User: What surface of bacterial hypoxanthine phosphoribosyltransferase does this 83-residue minibinder cover?

Target: MAPTSPATEPLITATQIAARVDELASEINQEYEGVDELVLIGVLKGSFIFLADLARRITVPHRIEFIAVSSYGATERTDHPGDVRLIMDIRHPVNGAHVLLVEDIVDTGYTITYLQRLISARGPASLRTCALVRKLERAEIEAPVDYLGFDIPDVWVVGYGLDWAERFRTLPDICVVDPNKSATESDDEVGIS

Starting binder: ENAYAQFVRAFVEWVLEGEFSEEFIREAFEILEDFAKLERERAKESEENRRYFESMKEVMEELKEKYGEEYRENFERVLRVFQ

Folding the sequences together gives this model.
């Protein structure tokens, strides 16, 4: 008997991602030329790989911070304003600093808007947002994104730091998850021939 | 120290000096292990990528010495990627 179909299908290839990250970094380097320090804040966990690739292309003096929100006890309902909570904050102040939030995905806008408000209240000199992907069909509020990787349809995506139930994070491409086949176990258990 | 090494250092320090559960710390090191595997494949593509991969190894060894016995197994899990 033939094995069942694979769980994932490429949407945006690693080559396309690398080219887009180069373009985003060029825009950021141009925008922040001459500033004393840019603070890059990665929104974990999904932004890790994207931020790593972006940061190695930044030529402006910079430092890295991380922030984690709404992971503990969370449900699928992080799309309501009252559902976003700070889990772990950045380590150092950003008062007077130039700040760039780096997020993996913006869909409803609630998470990134929460972060924008949180950081803005700390008196940075400037605040902008970079996102790897945006799902415009899922938008419920307007959330400004100053540097956008890709607009994507309302599909489940994994890879390049994006996971589904802690799986698929290391796929080099951004891939669509097939709900019927992704209900099975890890990639190790999906037959691909 | 290049920007890549600074990135890895910043993450490990954020994870280990925060008040995270052992489960979160384990998951963070799984991310590092996965990242190292990705960088290992990239190292085959260029000398610049090879230098990034070697820089990660060096930073992880340094941080293993800094955080000592408490996190030895976490670091060794990641360092096996560089064997």
């Amino acid at each position: 008997m033939a094995p069942t179909s694979p769980a994932t299908e490429p949407l945006i290839t690693a080559t396309q991602i690398a080219a887009r990250v180069d373009e985003l970094a060029s825009e950021i380097n141009q925008e922040y030329e001459g500033v004393d320090e840019l603070v890059l804040i990665g929104v974990l966990k999904g932004s890790f790989i994207f931020l790593a690739d972006l940061a190695r292309r930044i030529t402006v003096p910079h430092r890295i911070e991380f922030i984690a929100v709404s992971s503990y006890g969370a449900t699928e309902r992080t799309d309501h304003p009252g559902d976003v909570r700070l889990i772990m904050d950045i380590r150092h102040p950003v008062n007077g600093a130039h700040v760039l939030l780096v997020e993996d995905i913006v869909d409803t806008g609630y998470t990134i808007t929460y972060l924008q408000r949180l950081i803005s209240a700390r008196g940075p000199a400037s605040l902008r947002t970079c996102a790897l992907v945006r799902k415009l069909e899922r938008a419920e509020i307007e959330a400004p994104v100053d540097y956008l990787g890709f607009d994507i349809p309302d599909v489940w995506v994994v890879g390049y730091g994006l996971d589904w139930a802690e799986r698929f994070r290391t796929l080099p491409d951004i891939c669509v998850v097939d709900p019927n086949k992704s209900a099975t176990e890890s990639d190790d258990e999906v037959g691909i021939s | 120290e290049n920007a890549y090494a600074q990135f890895v250092r910043a993450f490990v320090e954020w994870v280990l000096e925060g008040e995270f559960s052992e489960e979160f710390i384990r998951e963070a090191f799984e991310i590092l292990e996965d990242f190292a595997k990705l960088e290992r494949e990239r190292a085959k593509e260029s000398e610049e990528n090879r230098r990034y991969f070697e820089s990660m190894k060096e930073v992880m060894e340094e941080l293993k010495e800094k955080y000592g016995e408490e996190y030895r197994e976490n670091f060794e899990r990641v360092l096996r990627v560089f064997q």

Expert: It covers a hydrophobic patch where a target helix, carrying F48, I49, L51 and A52, meets a strand carrying I64 and F66. Charged target residues, including K45, D53, R56 and R91, lie around it. The structures and binding effects described here all come from computation, and none is measured. Each mutant is compared with the reference, the best design so far, beginning with your starting binder.

User: Do F11->L and D34->Y disrupt the binder's association with the target?

Expert: Yes, association is predicted to be badly disrupted, so the reference stays. In helix 1, binder F11 rests against target L44, F48 and F66, and the smaller leucine no longer reaches L44. In helix 2, tyrosine keeps the contact of D34 with target T170 but replaces a small acid with a bulky ring. Either change could be responsible.

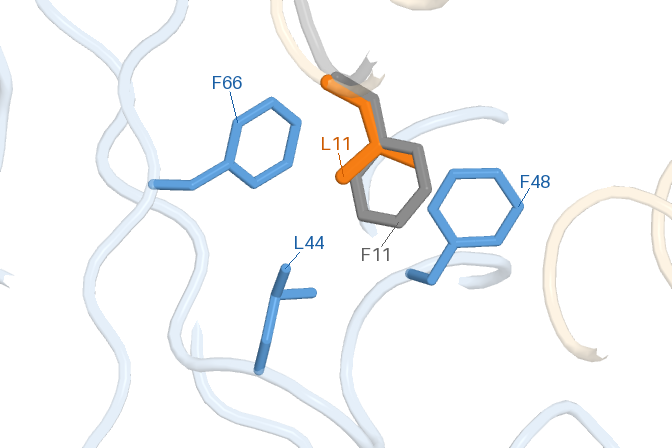
F11->L beside target L44, F48 and F66, with the old side chain gray, the new one orange and target residues blue. The close-ups each come from a single predicted structure, whose polar contacts are dashed; the description keeps to bonds found in a majority of the models.

User: What is your verdict on R42->I with Y52->F: a help, a hindrance, or neither?

Expert: A large hindrance to predicted binding, and neither mutation is kept. Binder R42, in helix 2, forms a salt bridge with target D53, whereas isoleucine finds no lasting partner. Binder position 52, in helix 3, lies against target R56 with either ring. The lost bridge seems the likelier cause, though the missing tyrosine hydroxyl may also matter.

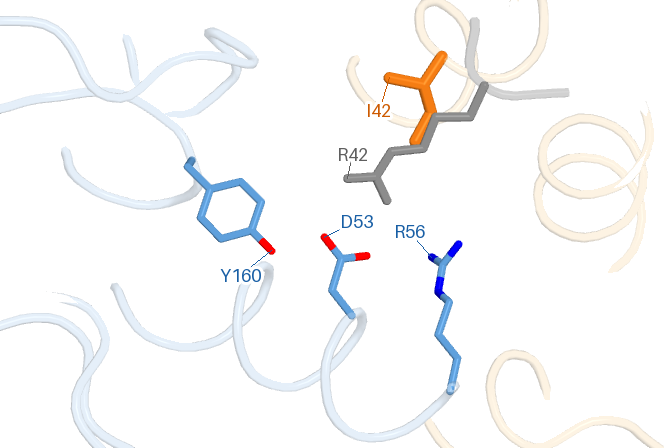
R42->I with target D53, R56 and Y160.

User: Assume F11->M and I31->L are introduced. Is binding predicted to drop?

Expert: No, it's predicted to rise, and this mutant becomes the reference. Flexible methionine preserves the contacts of F11 with target L44, F48 and F66. In helix 2, leucine touches target K45 and F48 as isoleucine does, and also reaches R169, while neighboring binder L32 now meets target F48. The pair may fit the patch more closely, but neither mutation can be credited alone.

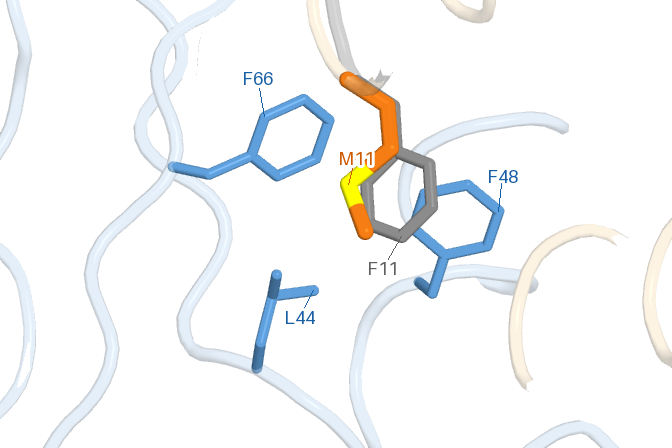
F11->M among target L44, F48 and F66.

User: True or false: E13->L with L31->A makes a weaker binder.

Expert: True, it is predicted to be far weaker, and the reference stands. In the reference, E13 of helix 1 only grazes target R91, while L31 sits against target K45, F48 and R169. The mutant cannot be placed reliably on the target, so its contacts are unknown. Alanine is plausibly too short to fill the space that leucine occupies.

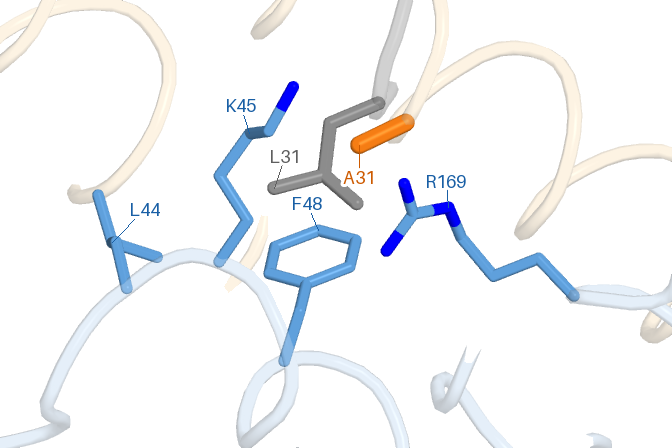
L31->A with target L44, K45, F48 and R169.

User: How does binding shift, if at all, with L38->E and Y52->R?

Expert: It shifts sharply downward in the prediction, so both are set aside. Binder L38, in helix 2, covers target I49, and binder Y52 leans on target R56. The mutant's bound arrangement is uncertain, but chemistry suggests two problems: an acid facing a hydrophobic side chain, and one arginine facing another.

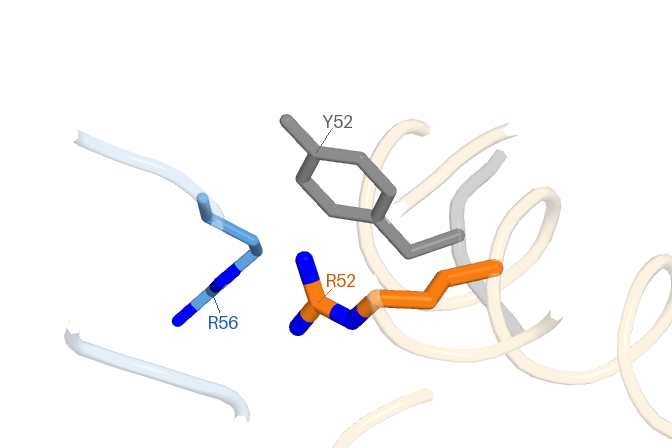
Y52->R with target R56.

User: Do M11->F and W14->F render the binder less effective?

Expert: No, it is predicted to bind about equally well, and the reference keeps M11 and W14. Phenylalanine at 11 touches the same target residues as methionine, although binder L32 leaves target F48. Further along helix 1, F14 retains target L44, F66, I67, M88 and R91, but gives up A68 and tryptophan's hydrogen bonds to the backbone of F66 and D89. Those bonds appear dispensable in this pairing.

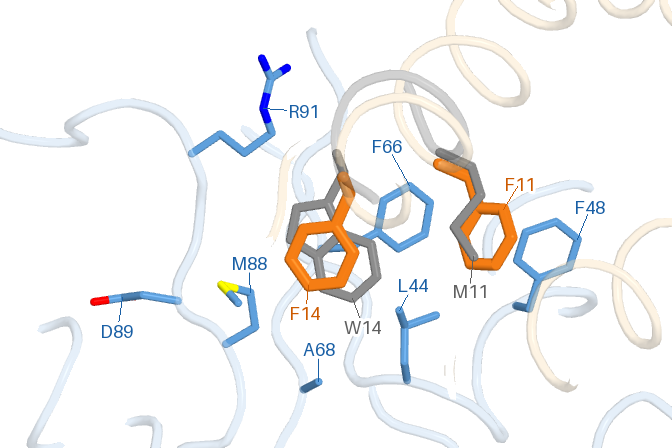
W14->F and M11->F with target L44, F48, F66, A68, M88, D89 and R91.

User: Does combining L31->Y with Y52->L disrupt association?

Expert: Yes, modelled association suffers severely, leaving the reference unchanged. Tyrosine at 31 keeps target K45, F48 and R169 and adds a hydrogen bond to D163, and leucine at 52 still meets target R56. Elsewhere, binder F7 loses target I64, and binder F24 loses target A68. The larger ring may nudge the binder out of place, though the change at 52 could contribute.

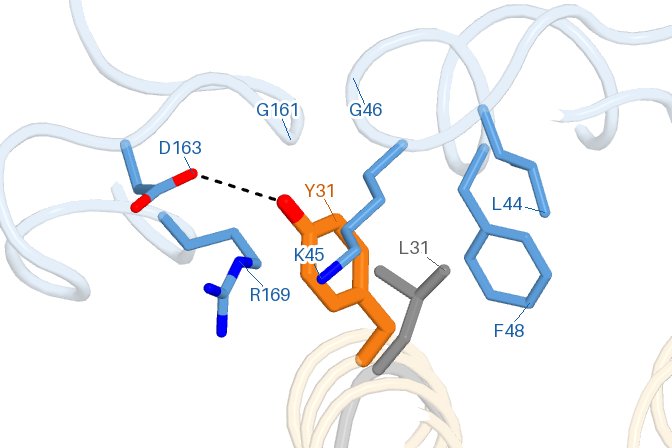
L31->Y with target residues including K45, F48, D163 and R169.

User: Are Y4->E and F7->H a help, a hindrance, or neither?

Expert: Neither, really: predicted binding is similar, and the reference remains. Both sit in helix 1. Glutamate gives up the contact of Y4 with target R56. Histidine keeps target F48, A52 and I64 but loses L51 and F66. New contacts may compensate, as binder Q6 hydrogen-bonds to target H62 and touches I64, while binder A10 meets target F66.

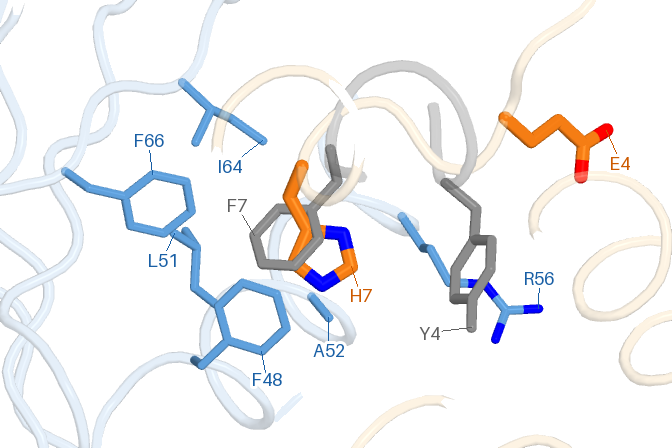
F7->H and Y4->E with target F48, L51, A52, R56, I64 and F66.

User: Suppose E13->A and D34->Y go in. Is binding expected to drop?

Expert: Yes, it's expected to drop steeply, so neither carries forward. Binder position 13 only brushes target R91 either way. Binder D34 has a salt bridge to target R169 in this reference, which tyrosine trades for contact with target I49 and a hydrogen bond to the T170 backbone. Binder F24 and L32 also lose target A68 and F48, respectively. Both mutants with D34->Y so far fare very poorly, suggesting that the small acid suits this spot better.

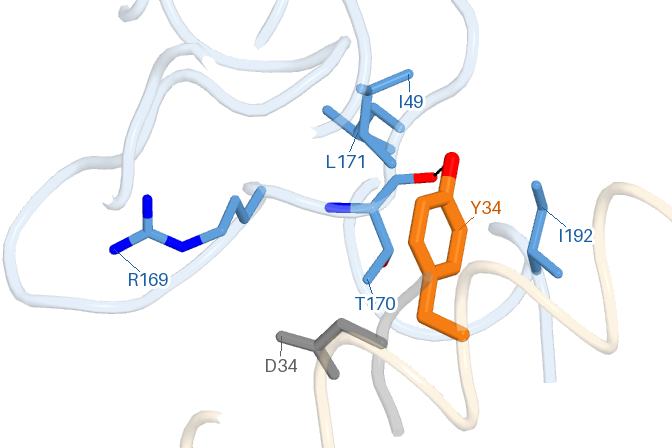
D34->Y with target residues including I49, R169 and T170.

User: True or false: F35->D with Y52->L weakens binding.

Expert: True, computed binding is much weaker, and the reference holds. Binder F35, in helix 2, lies on target F48 and A52, while aspartate sits against target F48 and I49. Leucine at 52 maintains contact with target R56, and binder L38 gains target P172. Pressing a charge against hydrophobic side chains is probably costly, but Y52->L may share the blame.

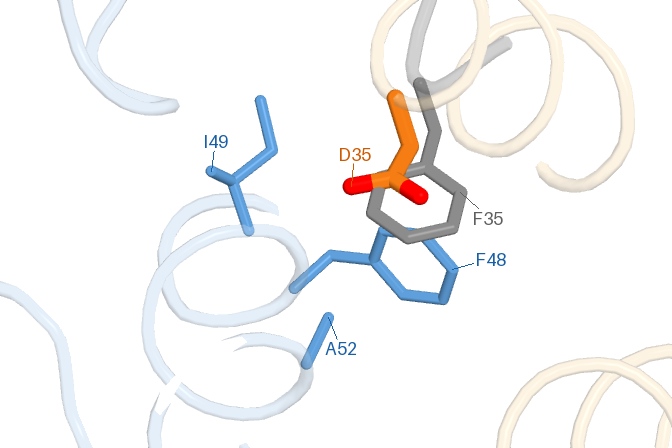
F35->D beside target F48, I49 and A52.

User: Can you tell me how binding shifts with Y4->D and F20->A?

Expert: It is predicted to shift upward, making this the reference, with M11 and L31 retained. Where binder Y4 simply rests against target R56, aspartate forms a salt bridge. In the loop after helix 1, F20 has no consistent target contact in the previous reference, whereas alanine settles against target M88. Charge pairing, an easier fit for the loop, or both could explain the gain.

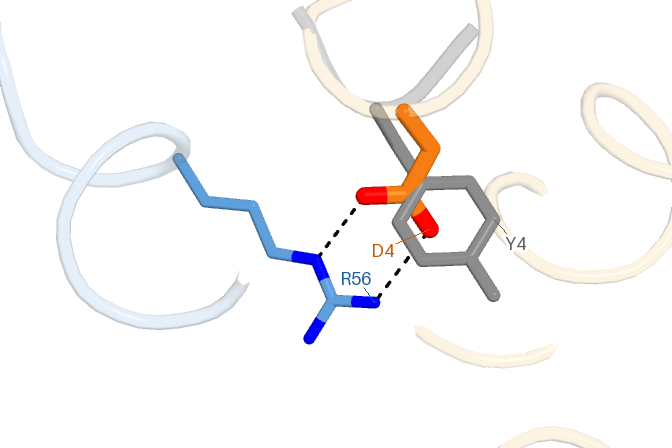
Y4->D beside target R56.

User: Do D4->V and F7->L make the binder less effective?

Expert: No, it is about as effective in the prediction, so the reference keeps D4 and F7. Valine loses the salt bridge and hardly reaches target R56. Leucine preserves the ring's contacts with target F48, L51, A52, I64 and F66. Binder A3 and A10 gain target A55 and F66, respectively, which may offset the missing bridge.

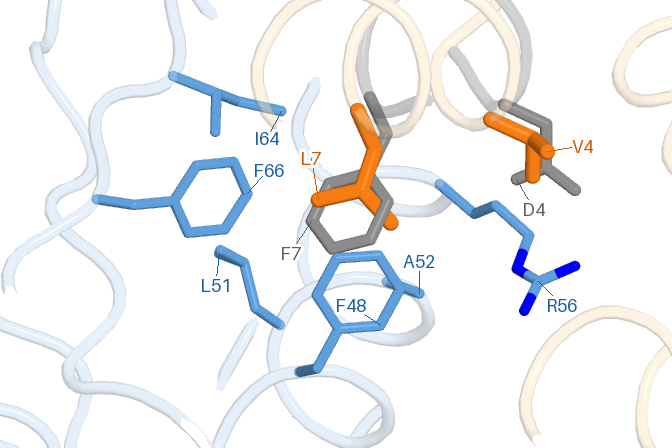
F7->L and D4->V with target F48, L51, A52, R56, I64 and F66.

User: Is association disrupted by F7->R with R42->M?

Expert: Yes, heavily, according to the prediction, and both are dropped. Arginine at 7 keeps target A52 and I64, loses F48, L51 and F66, and brings positive charge near target R56. Methionine at 42 forfeits the salt bridge to target D53 with no stable contact in its place. Binder F35 gains target I49, but lost packing, repulsion or the broken bridge presumably outweighs that.

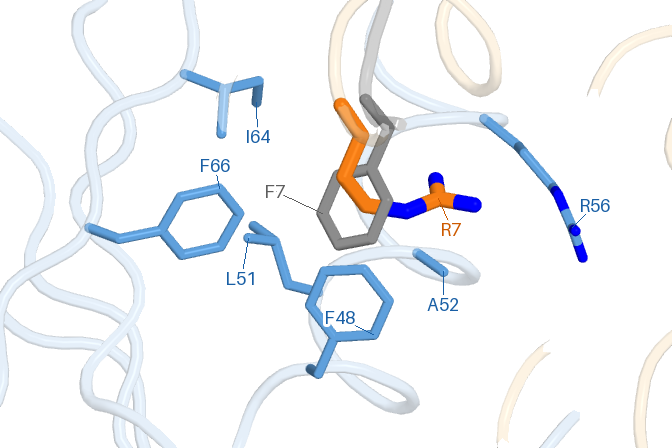
F7->R with target F48, L51, A52, R56, I64 and F66.

User: Your verdict on F35->I with Y52->H: help, hindrance, or neither?

Expert: Neither, as modelled binding barely moves, and the reference is retained. Isoleucine stays on target F48 and exchanges target A52 for I49, while histidine takes tyrosine's place against target R56. Binder M11 and L32 lose target F48, but binder D34 picks it up, and binder A3 and A10 gain target A55 and F66. The packing seems to be redistributed at little cost.

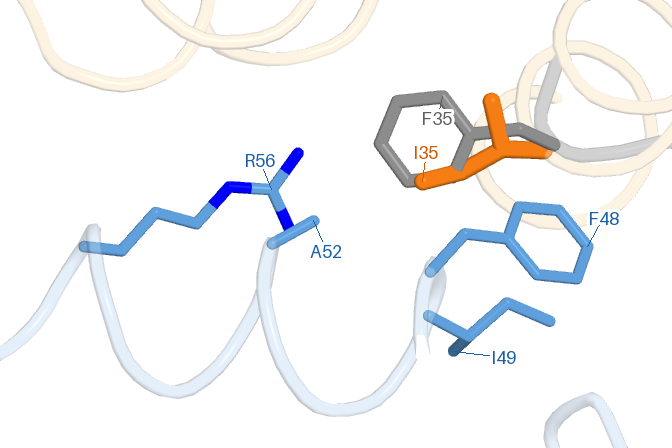
F35->I with target F48, I49, A52 and R56.

User: True or false: E13->Y with F24->W gives a weaker binder.

Expert: True, it is predicted to be weaker, so neither is adopted. In this reference, binder E13 forms a salt bridge with target R91, which tyrosine replaces with packing against R91 and H92. In helix 2, tryptophan keeps the contacts of F24 with target A68, I87 and M88 and adds L44 and K45. The lost bridge or crowding by the larger ring may cancel any benefit.

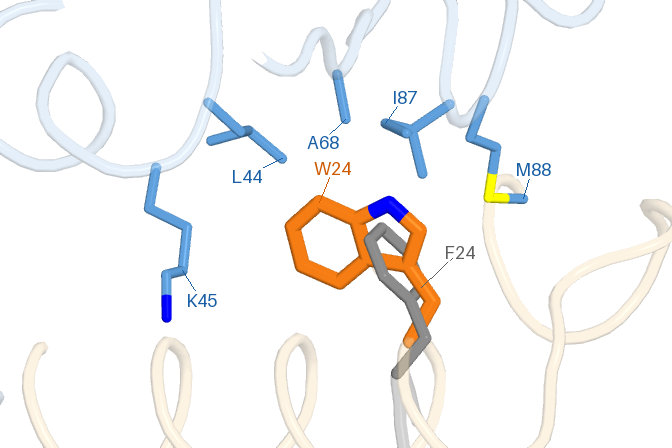
F24->W with target L44, K45, A68, I87 and M88.

User: Which way, if any, does binding shift with A20->G and Y52->G?

Expert: Downward, in the prediction, and the reference stays. Without alanine's methyl group, binder position 20 only skims target M88, and glycine at 52 has no side chain to lay against target R56. Glycine also makes a backbone more flexible, which could add to the cost.

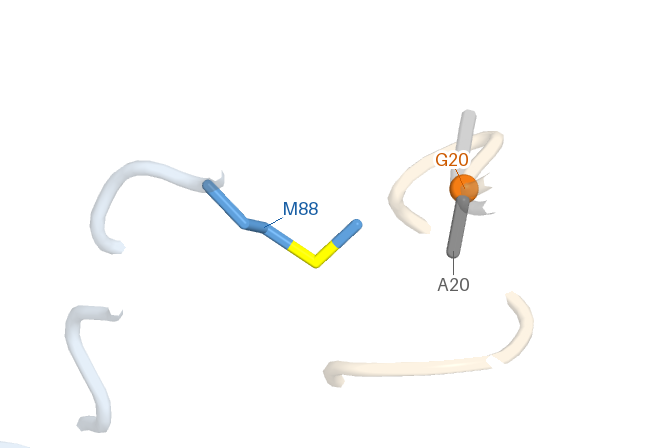
A20->G beside target M88.

User: Which design is best overall?

Expert: The one carrying Y4->D, F11->M, F20->A and I31->L. It is predicted to bind far better than the start, and its interface is modelled with confidence.

Final binder: ENADAQFVRAMVEWVLEGEASEEFIREAFELLEDFAKLERERAKESEENRRYFESMKEVMEELKEKYGEEYRENFERVLRVFQ

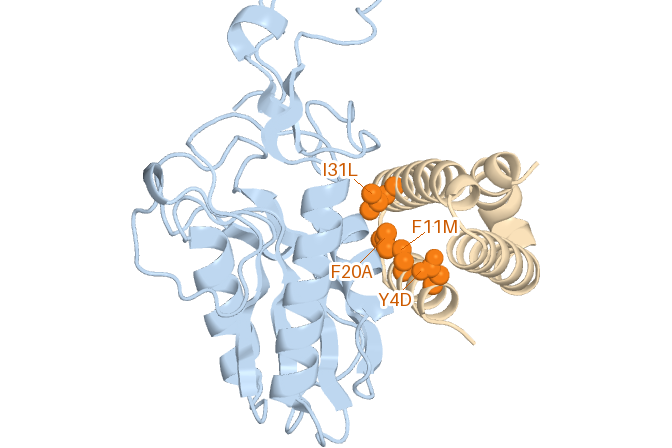
The whole final complex, with the target pale blue, the binder pale orange and side chains that differ from the start as orange spheres.

User: What does this target want from a binder?

Expert: The predictions favor a hydrophobic center, with binder F7, M11, L31, F35 and L38 covering the patch around target F48, I49 and F66, and binder W14, A20 and F24 extending it to target M88. There is some latitude: mutants with leucine or histidine at 7, phenylalanine at 14, or isoleucine at 35 hold level.

Around the edge, they favor complementary charges, pairing binder D34 with target R169, binder R42 with target D53, and binder E13 with target R91. Target R56 takes binder D4, which appears replaceable, and a tyrosine or histidine ring at binder position 52.

They argue against arginine at binder position 7, acids at 35 or 38, alanine or tyrosine at 31, tyrosine at 34, hydrophobic replacements at 42, and glycines at 20 and 52. Because the mutations come in pairs, each of these preferences is an inference. Across the series, the predictions favor well-fitted hydrophobic side chains and intact salt bridges over bulkier residues that merely touch more of the target.